The target is a thioredoxin-dependent peroxiredoxin from Chlorobiales.

Target sequence: MIEEGKIAPDFTLPDSTGKMVSLSEFKGRKVLLIFYPGDDTPVCTAQLCDYRNNVAAFTSRGITVIGISGDSPESHKQFAEKHKLPFLLLSDQERTVAKAYDALGFLGMAQRAYVLIDEQGLVLLSYSDFLPVTYQPMKDLLARIDAS

Starting binder sequence: QSLREELRRAKAKARAAKREARVYHAEIMRSYEENPEDYGMDPEEMRRGLAAPMRMLERFFRKLEELERRLR

This is the structural model for those sequences.
């Protein structure tokens, strides 16, 4: 994982409509990047639905949540509509952003990773699950955020 | 020797992850049974989707055992 205390690598990725979105557009706000293995899998669905059900905890902390996976913009559009996800989902189909954040897992599999970026673009928290067989429940994620 | 210790630690982490995943996957199945529309999957899709990461974990564990045997 990238080092806490460093400037987060900038990127530009398409959202679910194909509009290009850059990390630098969020200067002035805290951003939580969630790298996840892929749309429409039970673990990722459980993760993002848990976070959806608790979205007020992010907004009360001034945190904008952005999901990143290798799925297409159309897959993200369908995934977000199906599960009523309020999060911006960005398509990293070539995995270049995941590589820049050291969020590629063992055997080349996408990791589940969490990167909190402050209002000036500094990494406050950089964490990944050892293997993407579980996810951080909202309570545990908030505890890590509040300790950072 | 230091590498042997790191392999031992990695195996311990993998075993812990397997135990945690079993508990967590059972919670996911209970959530699915209560609100299947949240997942939009039939039961076979759910079982396959939960089994896939466990197969990945098993492959990772076998790789660690292979590396450990090479150190002997």
């Amino acid at each position: 994982m990238i080092e806490e205390g460093k400037i987060a690598p900038d990127f530009t990725l398409p959202d679910s409509t194909g509009k290009m979105v850059s990390l630098s557009e969020f200067k002035g706000r805290k951003v939580l990047l969630i790298f996840y293995p892929g749309d429409d899998t039970p673990v990722c669905t459980a993760q993002l639905c848990d976070y959806r059900n608790n979205v007020a905890a992010f907004t009360s902390r001034g945190i904008t949540v952005i999901g990143i996976s290798g799925d297409s913009p159309e897959s993200h559009k369908q995934f977000a509509e199906k599960h009523k996800l309020p999060f911006l989902l960005l398509s990293d189909q070539e995995r270049t952003v995941a590589k820049a954040y050291d969020a590629l897992g063992f055997l080349g599999m996408a990791q589940r990773a969490y990167v909190l970026i402050d209002e000036q673009g500094l990494v406050l928290l950089s964490y990944s699950d050892f293997l993407p067989v579980t996810y951080q429940p909202m309570k545990d994620l908030l505890a890590r955020i509040d300790a950072s | 020797q230091s590498l042997r210790e790191e392999l031992r630690r990695a195996k311990a982490k993998a075993r812990a992850a397997k135990r945690e995943a079993r508990v967590y996957h059972a919670e996911i199945m209970r959530s699915y049974e209560e609100n299947p529309e949240d997942y939009g999957m039939d039961p076979e899709e759910m079982r396959r989707g939960l089994a896939a990461p466990m197969r990945m974990l098993e492959r990772f564990f076998r790789k660690l055992e292979e590396l450990e045997r090479r150190l002997r």

All structures and binding effects described here are computed, not measured.

What happens when the binder's methionine 56, in helix 2, is changed to glutamate?

Result: The edit is predicted to be tolerated, and the starting design remains the current lead. Met56 rests against the target's Met109 and Pro132, whereas glutamate finds no lasting partner. Elsewhere, the binder's Ile28 and Phe60 pick up target Tyr135 and Leu107 respectively, and its Met41 leaves target Asp40. These gains and losses may roughly cancel.

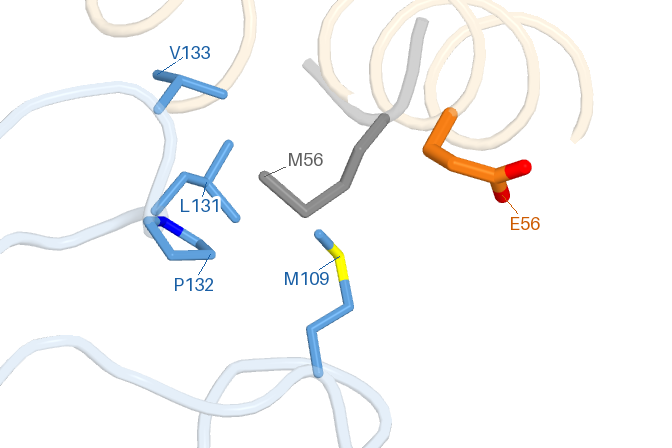
Methionine 56 (old side chain, gray) to glutamate (new, orange), with target Met109, Leu131, Pro132 and Val133 in blue. Only one of the repeated predictions is pictured each time, with dashes for its possible hydrogen bonds; the description keeps to bonds found in a majority of the models.

How does the binder fare with glycine 40 to lysine in its loop and phenylalanine 60 to tyrosine in helix 2?

Result: Computed binding stays about level, and neither edit is kept. Lys40 lies against target Lys82, which glycine only grazes. Tyr60 retains target Phe106 and Phe130 while trading Leu131 for Leu107, suggesting that either aromatic ring suits this hydrophobic patch.

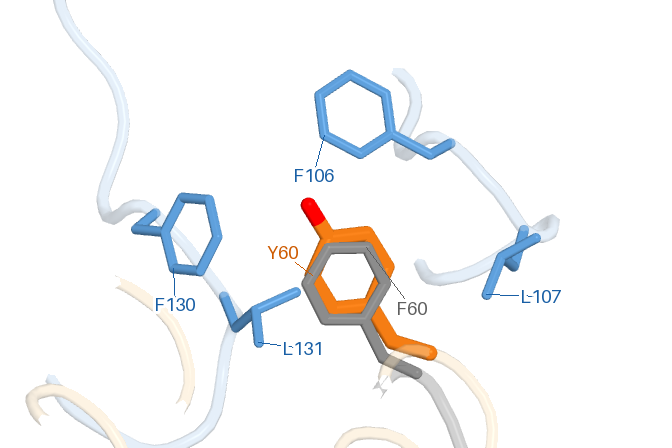
Phenylalanine 60 to tyrosine, with target Phe106, Leu107, Phe130 and Leu131.

What about alanine 21 to valine in helix 1, tyrosine 39 to histidine in the loop and proline 53 to glutamate in helix 2?

Result: This variant is expected to be a weaker binder and is set aside. In the current lead, Ala21 and Pro53 both meet target Val133, and Tyr39 covers target Thr45 and Ala46. The variant has no reliably modelled binding position, so its contacts are unknown. Crowding around the target's Val133 is possible, but no single edit can be blamed.

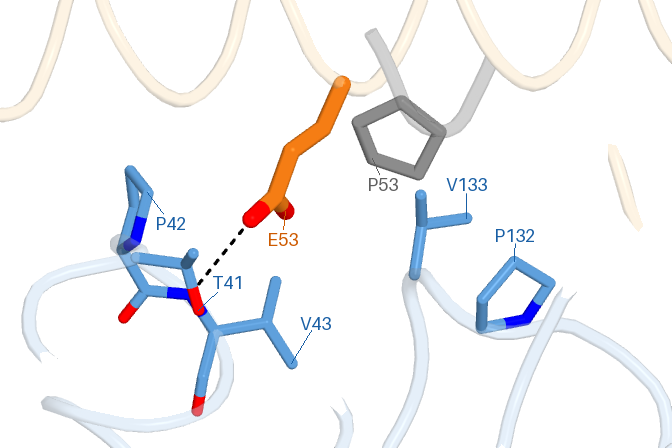
Proline 53 to glutamate, with target Pro42, Val43, Pro132 and Val133.

What follows from glutamate 20 to arginine and tyrosine 24 to arginine in helix 1, together with proline 53 to lysine?

Result: The combination is predicted to be damaging, so the current lead stands. Beforehand, Glu20 touches target Thr134, Tyr24 spans target Thr134 and Pro137, and Pro53 meets target Val133. Three long, positively charged side chains may suit this uncharged stretch poorly, though the variant's placement is too uncertain to tell.

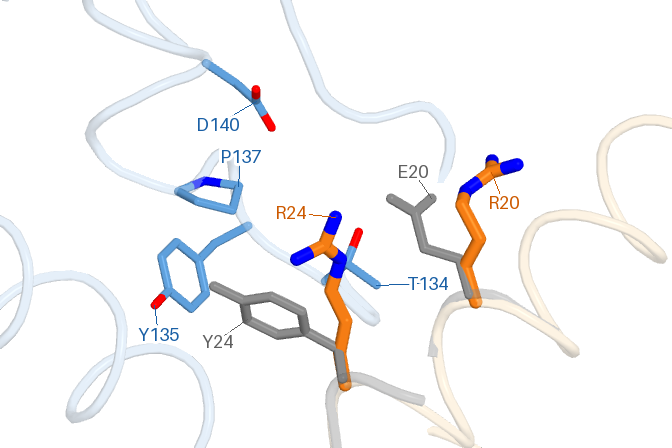
Tyrosine 24 to arginine and glutamate 20 to arginine, overlaid on the earlier design's pose, with target Thr134, Tyr135, Pro137 and Asp140.

What is the effect of leucine 50 to aspartate, phenylalanine 60 to leucine and lysine 63 to alanine, all in helix 2?

Result: Computed binding goes down, and the edits are dropped. Leu50 normally sits against target Pro42 and Phe60 against target Phe106, Phe130 and Leu131, while Lys63 has no regular partner. No dependable model of the new complex emerges. A charge beside the nonpolar proline and the loss of the aromatic ring are both plausible costs.

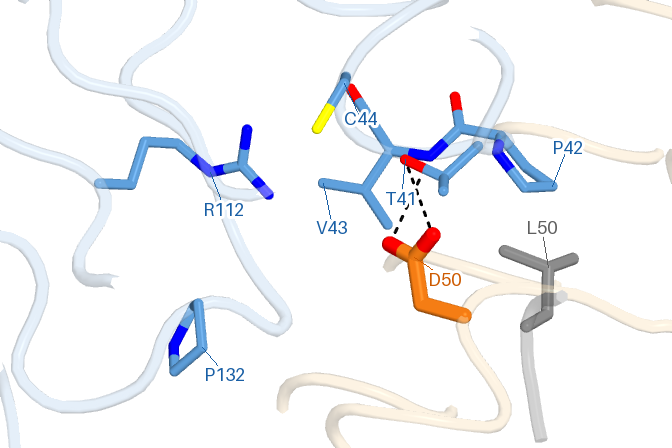
Leucine 50 to aspartate, with target Pro42, Val43, Cys44, Arg112 and Pro132.

And leucine 50 to tyrosine with phenylalanine 60 to isoleucine?

Result: The pair is expected to reduce affinity and is not kept. It enlarges the side chain facing target Pro42 and removes the ring facing target Phe106 and Phe130. Either could spoil the fit, but the variant cannot be positioned firmly enough to show how.

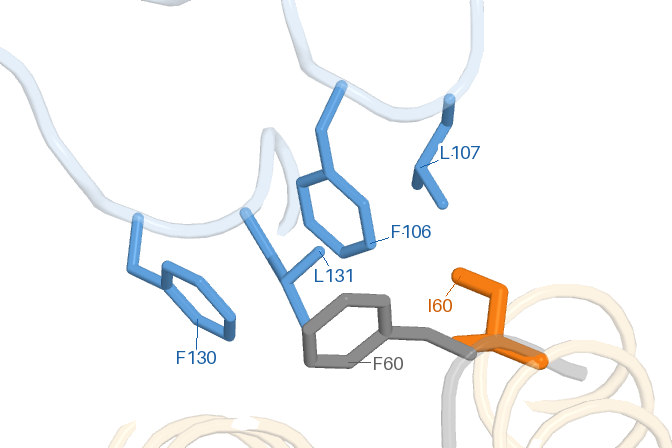
Phenylalanine 60 to isoleucine, with target Phe106, Leu107, Phe130 and Leu131.

What does methionine 46 to valine, in helix 2, do on its own?

Result: It is computed to be unfavorable, so methionine stays. Met46 reaches target Pro42, and with valine the binding arrangement becomes uncertain. Valine is also hydrophobic, but it is shorter, branches near the backbone and is less at home in a helix, so reach or local shape may matter here.

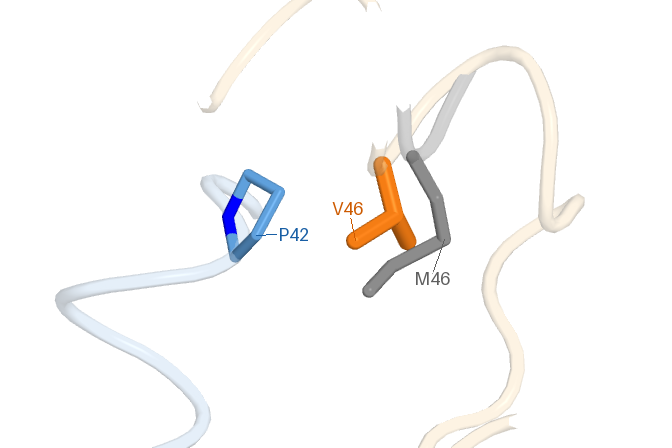
Methionine 46 to valine, overlaid on the earlier design's pose, with target Pro42.

What comes of arginine 9 to glutamate in helix 1, tyrosine 24 to glutamate and proline 53 to aspartate?

Result: The set is predicted to be advantageous, and this variant becomes the current lead. Glu24 keeps target Thr134, exchanges Pro137 for Tyr135 and forms a hydrogen bond to the Tyr135 backbone. Asp53 meets target Val133 as proline does, and position 9 has no stable contact either way. The new hydrogen bond may contribute, although the three edits share the credit.

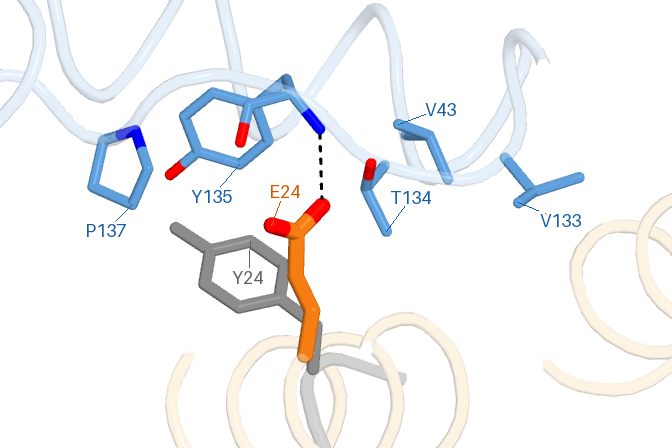
Tyrosine 24 to glutamate, with target Val133, Thr134, Tyr135 and Pro137.

How does the current lead respond to glutamate 24 to tyrosine, leucine 50 to phenylalanine and aspartate 53 to glutamate?

Result: Computed binding goes down sharply, and nothing is carried forward. Tyr24 preserves glutamate's contacts, including the hydrogen bond, and Phe50 still meets target Pro42. Glu53, however, touches target Val43 instead of Val133. The binder's Ala17 gains target Leu131, while its His25 loses a hydrogen bond to the backbone of target Val133. The larger side chains may shift how the helices sit.

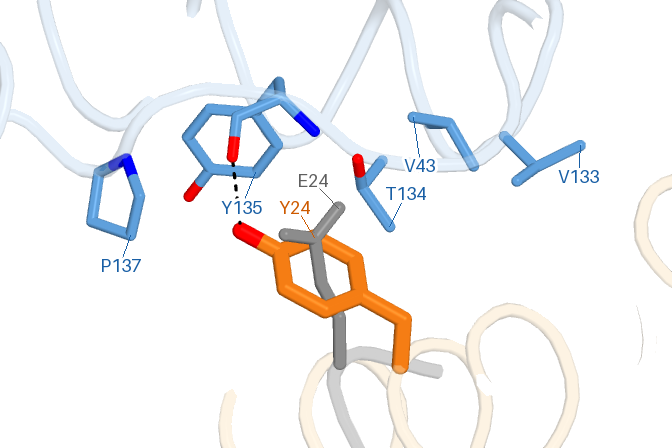
Glutamate 24 to tyrosine, with target Val133, Thr134, Tyr135 and Pro137.

What if the edits are glutamate 24 to aspartate, leucine 50 to phenylalanine and methionine 56 to phenylalanine?

Result: A weaker binder is expected, and the current lead is unchanged. The shorter Asp24 hardly reaches target Thr134 and Tyr135 and loses its hydrogen bond. Phe50 stays on target Pro42, and Phe56 adds target Met109 and Leu131 to Pro132. Target Leu131 gains the binder's Ala17 but loses its Leu57, and the bond from binder His25 to target Val133 disappears again. The added packing apparently fails to offset these losses.

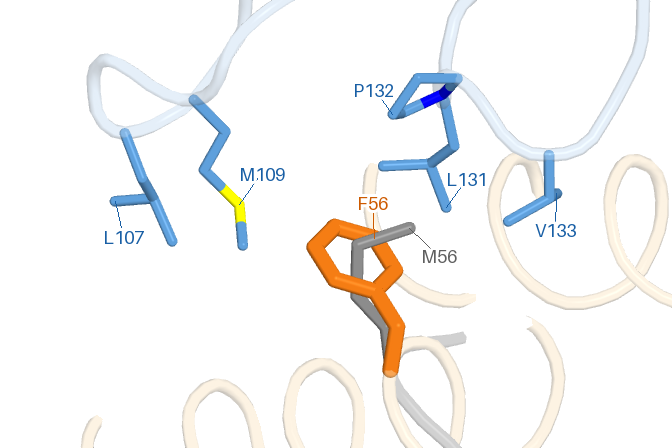
Methionine 56 to phenylalanine, with target Met109, Leu131 and Pro132.

How do isoleucine 28 to alanine in helix 1, methionine 46 to leucine and leucine 50 to phenylalanine act together?

Result: They are predicted to be severely damaging and are discarded. In the current lead, Ile28 contacts target Val43 and Ala46, while Met46 and Leu50 share target Pro42. Reshaping all three may disrupt this hydrophobic cluster, but there is no trustworthy bound structure to confirm it.

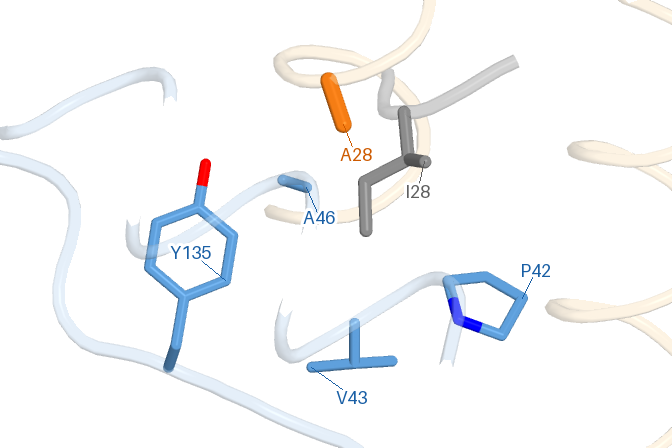
Isoleucine 28 to alanine, with target Pro42, Val43, Ala46 and Tyr135.

What happens with glutamate 20 to valine, glutamate 24 to aspartate and tyrosine 39 to phenylalanine?

Result: The variant is computed to be unfavorable and is not adopted. Val20 makes fuller contact with target Thr134, and Phe39 keeps target Thr45 and Ala46. Asp24 again only skims target Thr134 and Tyr135, without the hydrogen bond. Its short reach is a likely cause, although aspartate is not tested alone.

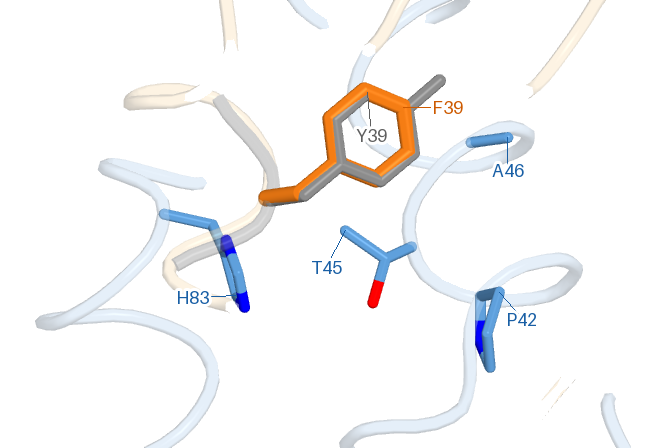
Tyrosine 39 to phenylalanine, with target Pro42, Thr45, Ala46 and His83.

What about glutamate 6 to arginine and glutamate 20 to alanine, both in helix 1?

Result: Computed binding goes up, and both edits enter the current lead. The contacts do not explain why: position 6 has no persistent partner before or after, and Ala20, like glutamate, only brushes target Thr134. A change in overall charge or alanine's preference for helices could be involved.

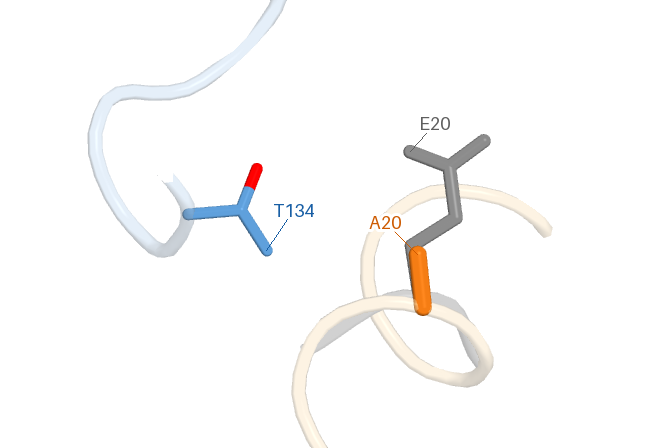
Glutamate 20 to alanine, with target Thr134.

Where do alanine 20 to serine, glycine 40 to arginine and phenylalanine 60 to leucine leave the design?

Result: They are expected to reduce affinity greatly, so none is kept. In the current lead, Ala20 is peripheral, the Gly40 backbone hydrogen-bonds to target Lys82, and Phe60 nestles among target Phe106, Leu107, Met109, Phe130 and Leu131. The variant cannot be placed with any certainty. Leucine may cover that broad patch less well, and arginine may alter the loop, but their effects cannot be separated.

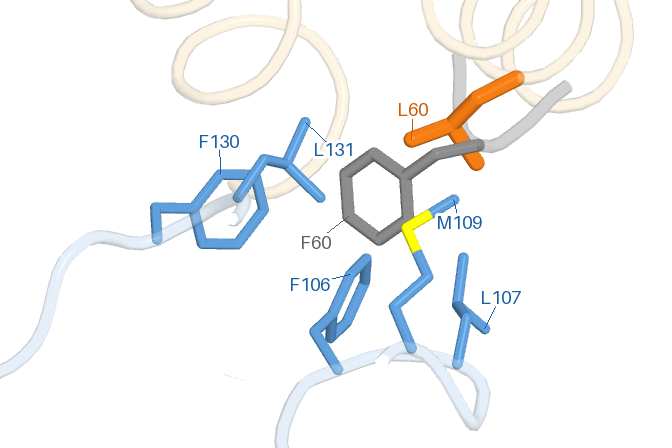
Phenylalanine 60 to leucine, with target Phe106, Leu107, Met109, Phe130 and Leu131.

What does lysine 63 to valine do by itself?

Result: It is computed to be roughly neutral, and lysine is retained. Lys63 now leans on target Leu107, whereas valine touches the neighboring Phe106. One nonpolar contact seems to stand in for another.

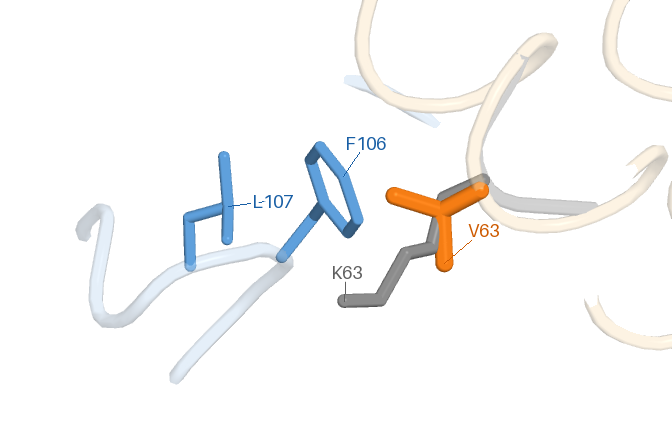
Lysine 63 to valine, with target Phe106 and Leu107.

How does phenylalanine 60 to tyrosine fare as a single edit?

Result: It is predicted to be tolerated, without displacing the current lead. The ring keeps target Leu107, Met109, Phe130 and Leu131, and a hydrogen bond to the backbone of target Phe106 replaces packing on that residue. The binder's Leu3, Arg6 and Leu7 also come against Phe106. Here, extra contacts bring no clear predicted gain.

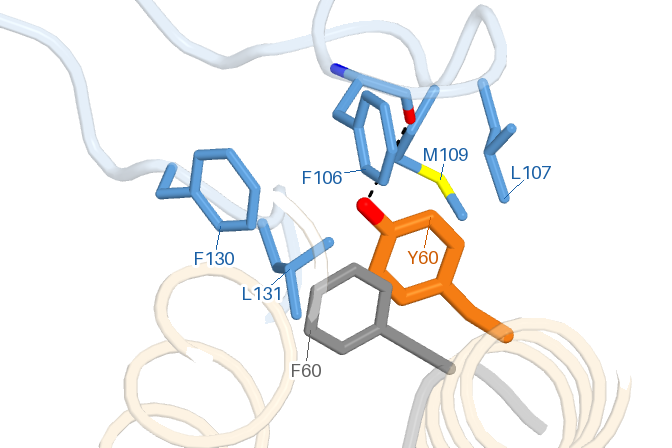
Phenylalanine 60 to tyrosine, with target Phe106, Leu107, Met109, Phe130 and Leu131.

What is the effect of glutamate 24 to glutamine?

Result: The edit is expected to enhance affinity and is carried forward. Gln24 has the same partners, target Thr134 and Tyr135, and the same hydrogen bond to the Tyr135 backbone, so contacts alone do not account for the gain. A neutral amide of similar length may be easier to withdraw from water than a charged carboxylate, and it can donate hydrogen bonds as well as accept them.

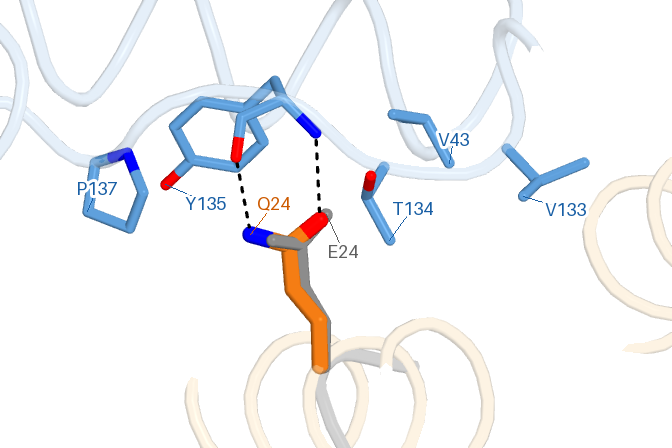
Glutamate 24 to glutamine, with target Val133, Thr134, Tyr135 and Pro137.

This variant is the best overall and is expected to be a much stronger binder than the starting design. It carries glutamate 6 to arginine, arginine 9 to glutamate, glutamate 20 to alanine, tyrosine 24 to glutamine and proline 53 to aspartate.

Final binder sequence: QSLRERLREAKAKARAAKRAARVQHAEIMRSYEENPEDYGMDPEEMRRGLAADMRMLERFFRKLEELERRLR

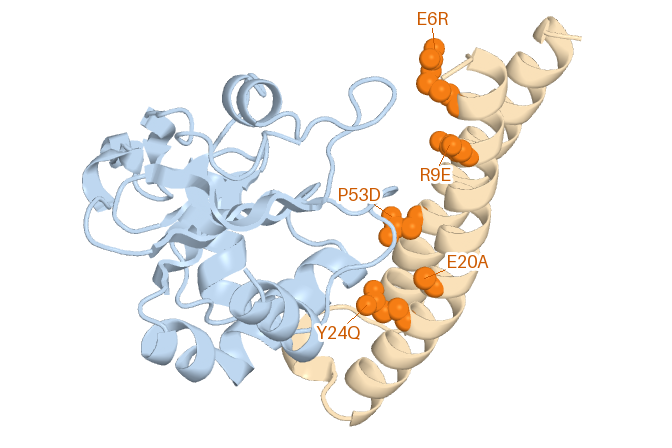
The whole final complex, with the target in pale blue, the binder in pale orange and side chains that differ from the start as orange spheres.

What does this target want from a binder?

The predictions favor close hydrophobic packing supported by hydrogen bonds to the target's backbone. At binder position 24 they prefer glutamine, which is polar, uncharged and long enough to reach target Tyr135. Beside it, His25 bonds to the backbone of target Val133, a residue surrounded by the binder's Ala21, Asp53 and Leu57.

For the patch around target Phe106 and Phe130, they favor an aromatic ring at position 60, either phenylalanine or tyrosine. Around target Pro42, Val43 and Ala46, they favor retaining the binder's Ile28, Met46 and Leu50. The binder's loop adds packing through Tyr39 and Met41, and its Asp38 forms a salt bridge with target Arg52, though no variant tests these separately. Positions 56 and 63 appear more forgiving.

The clearest single edit to avoid is methionine 46 to valine. Computed binding also falls in every variant with aspartate at 24, leucine or isoleucine at 60, aspartate or an aromatic ring at 50, or glutamate or lysine at 53. Those edits occur only in combinations, so each is a reason for caution rather than an established cause.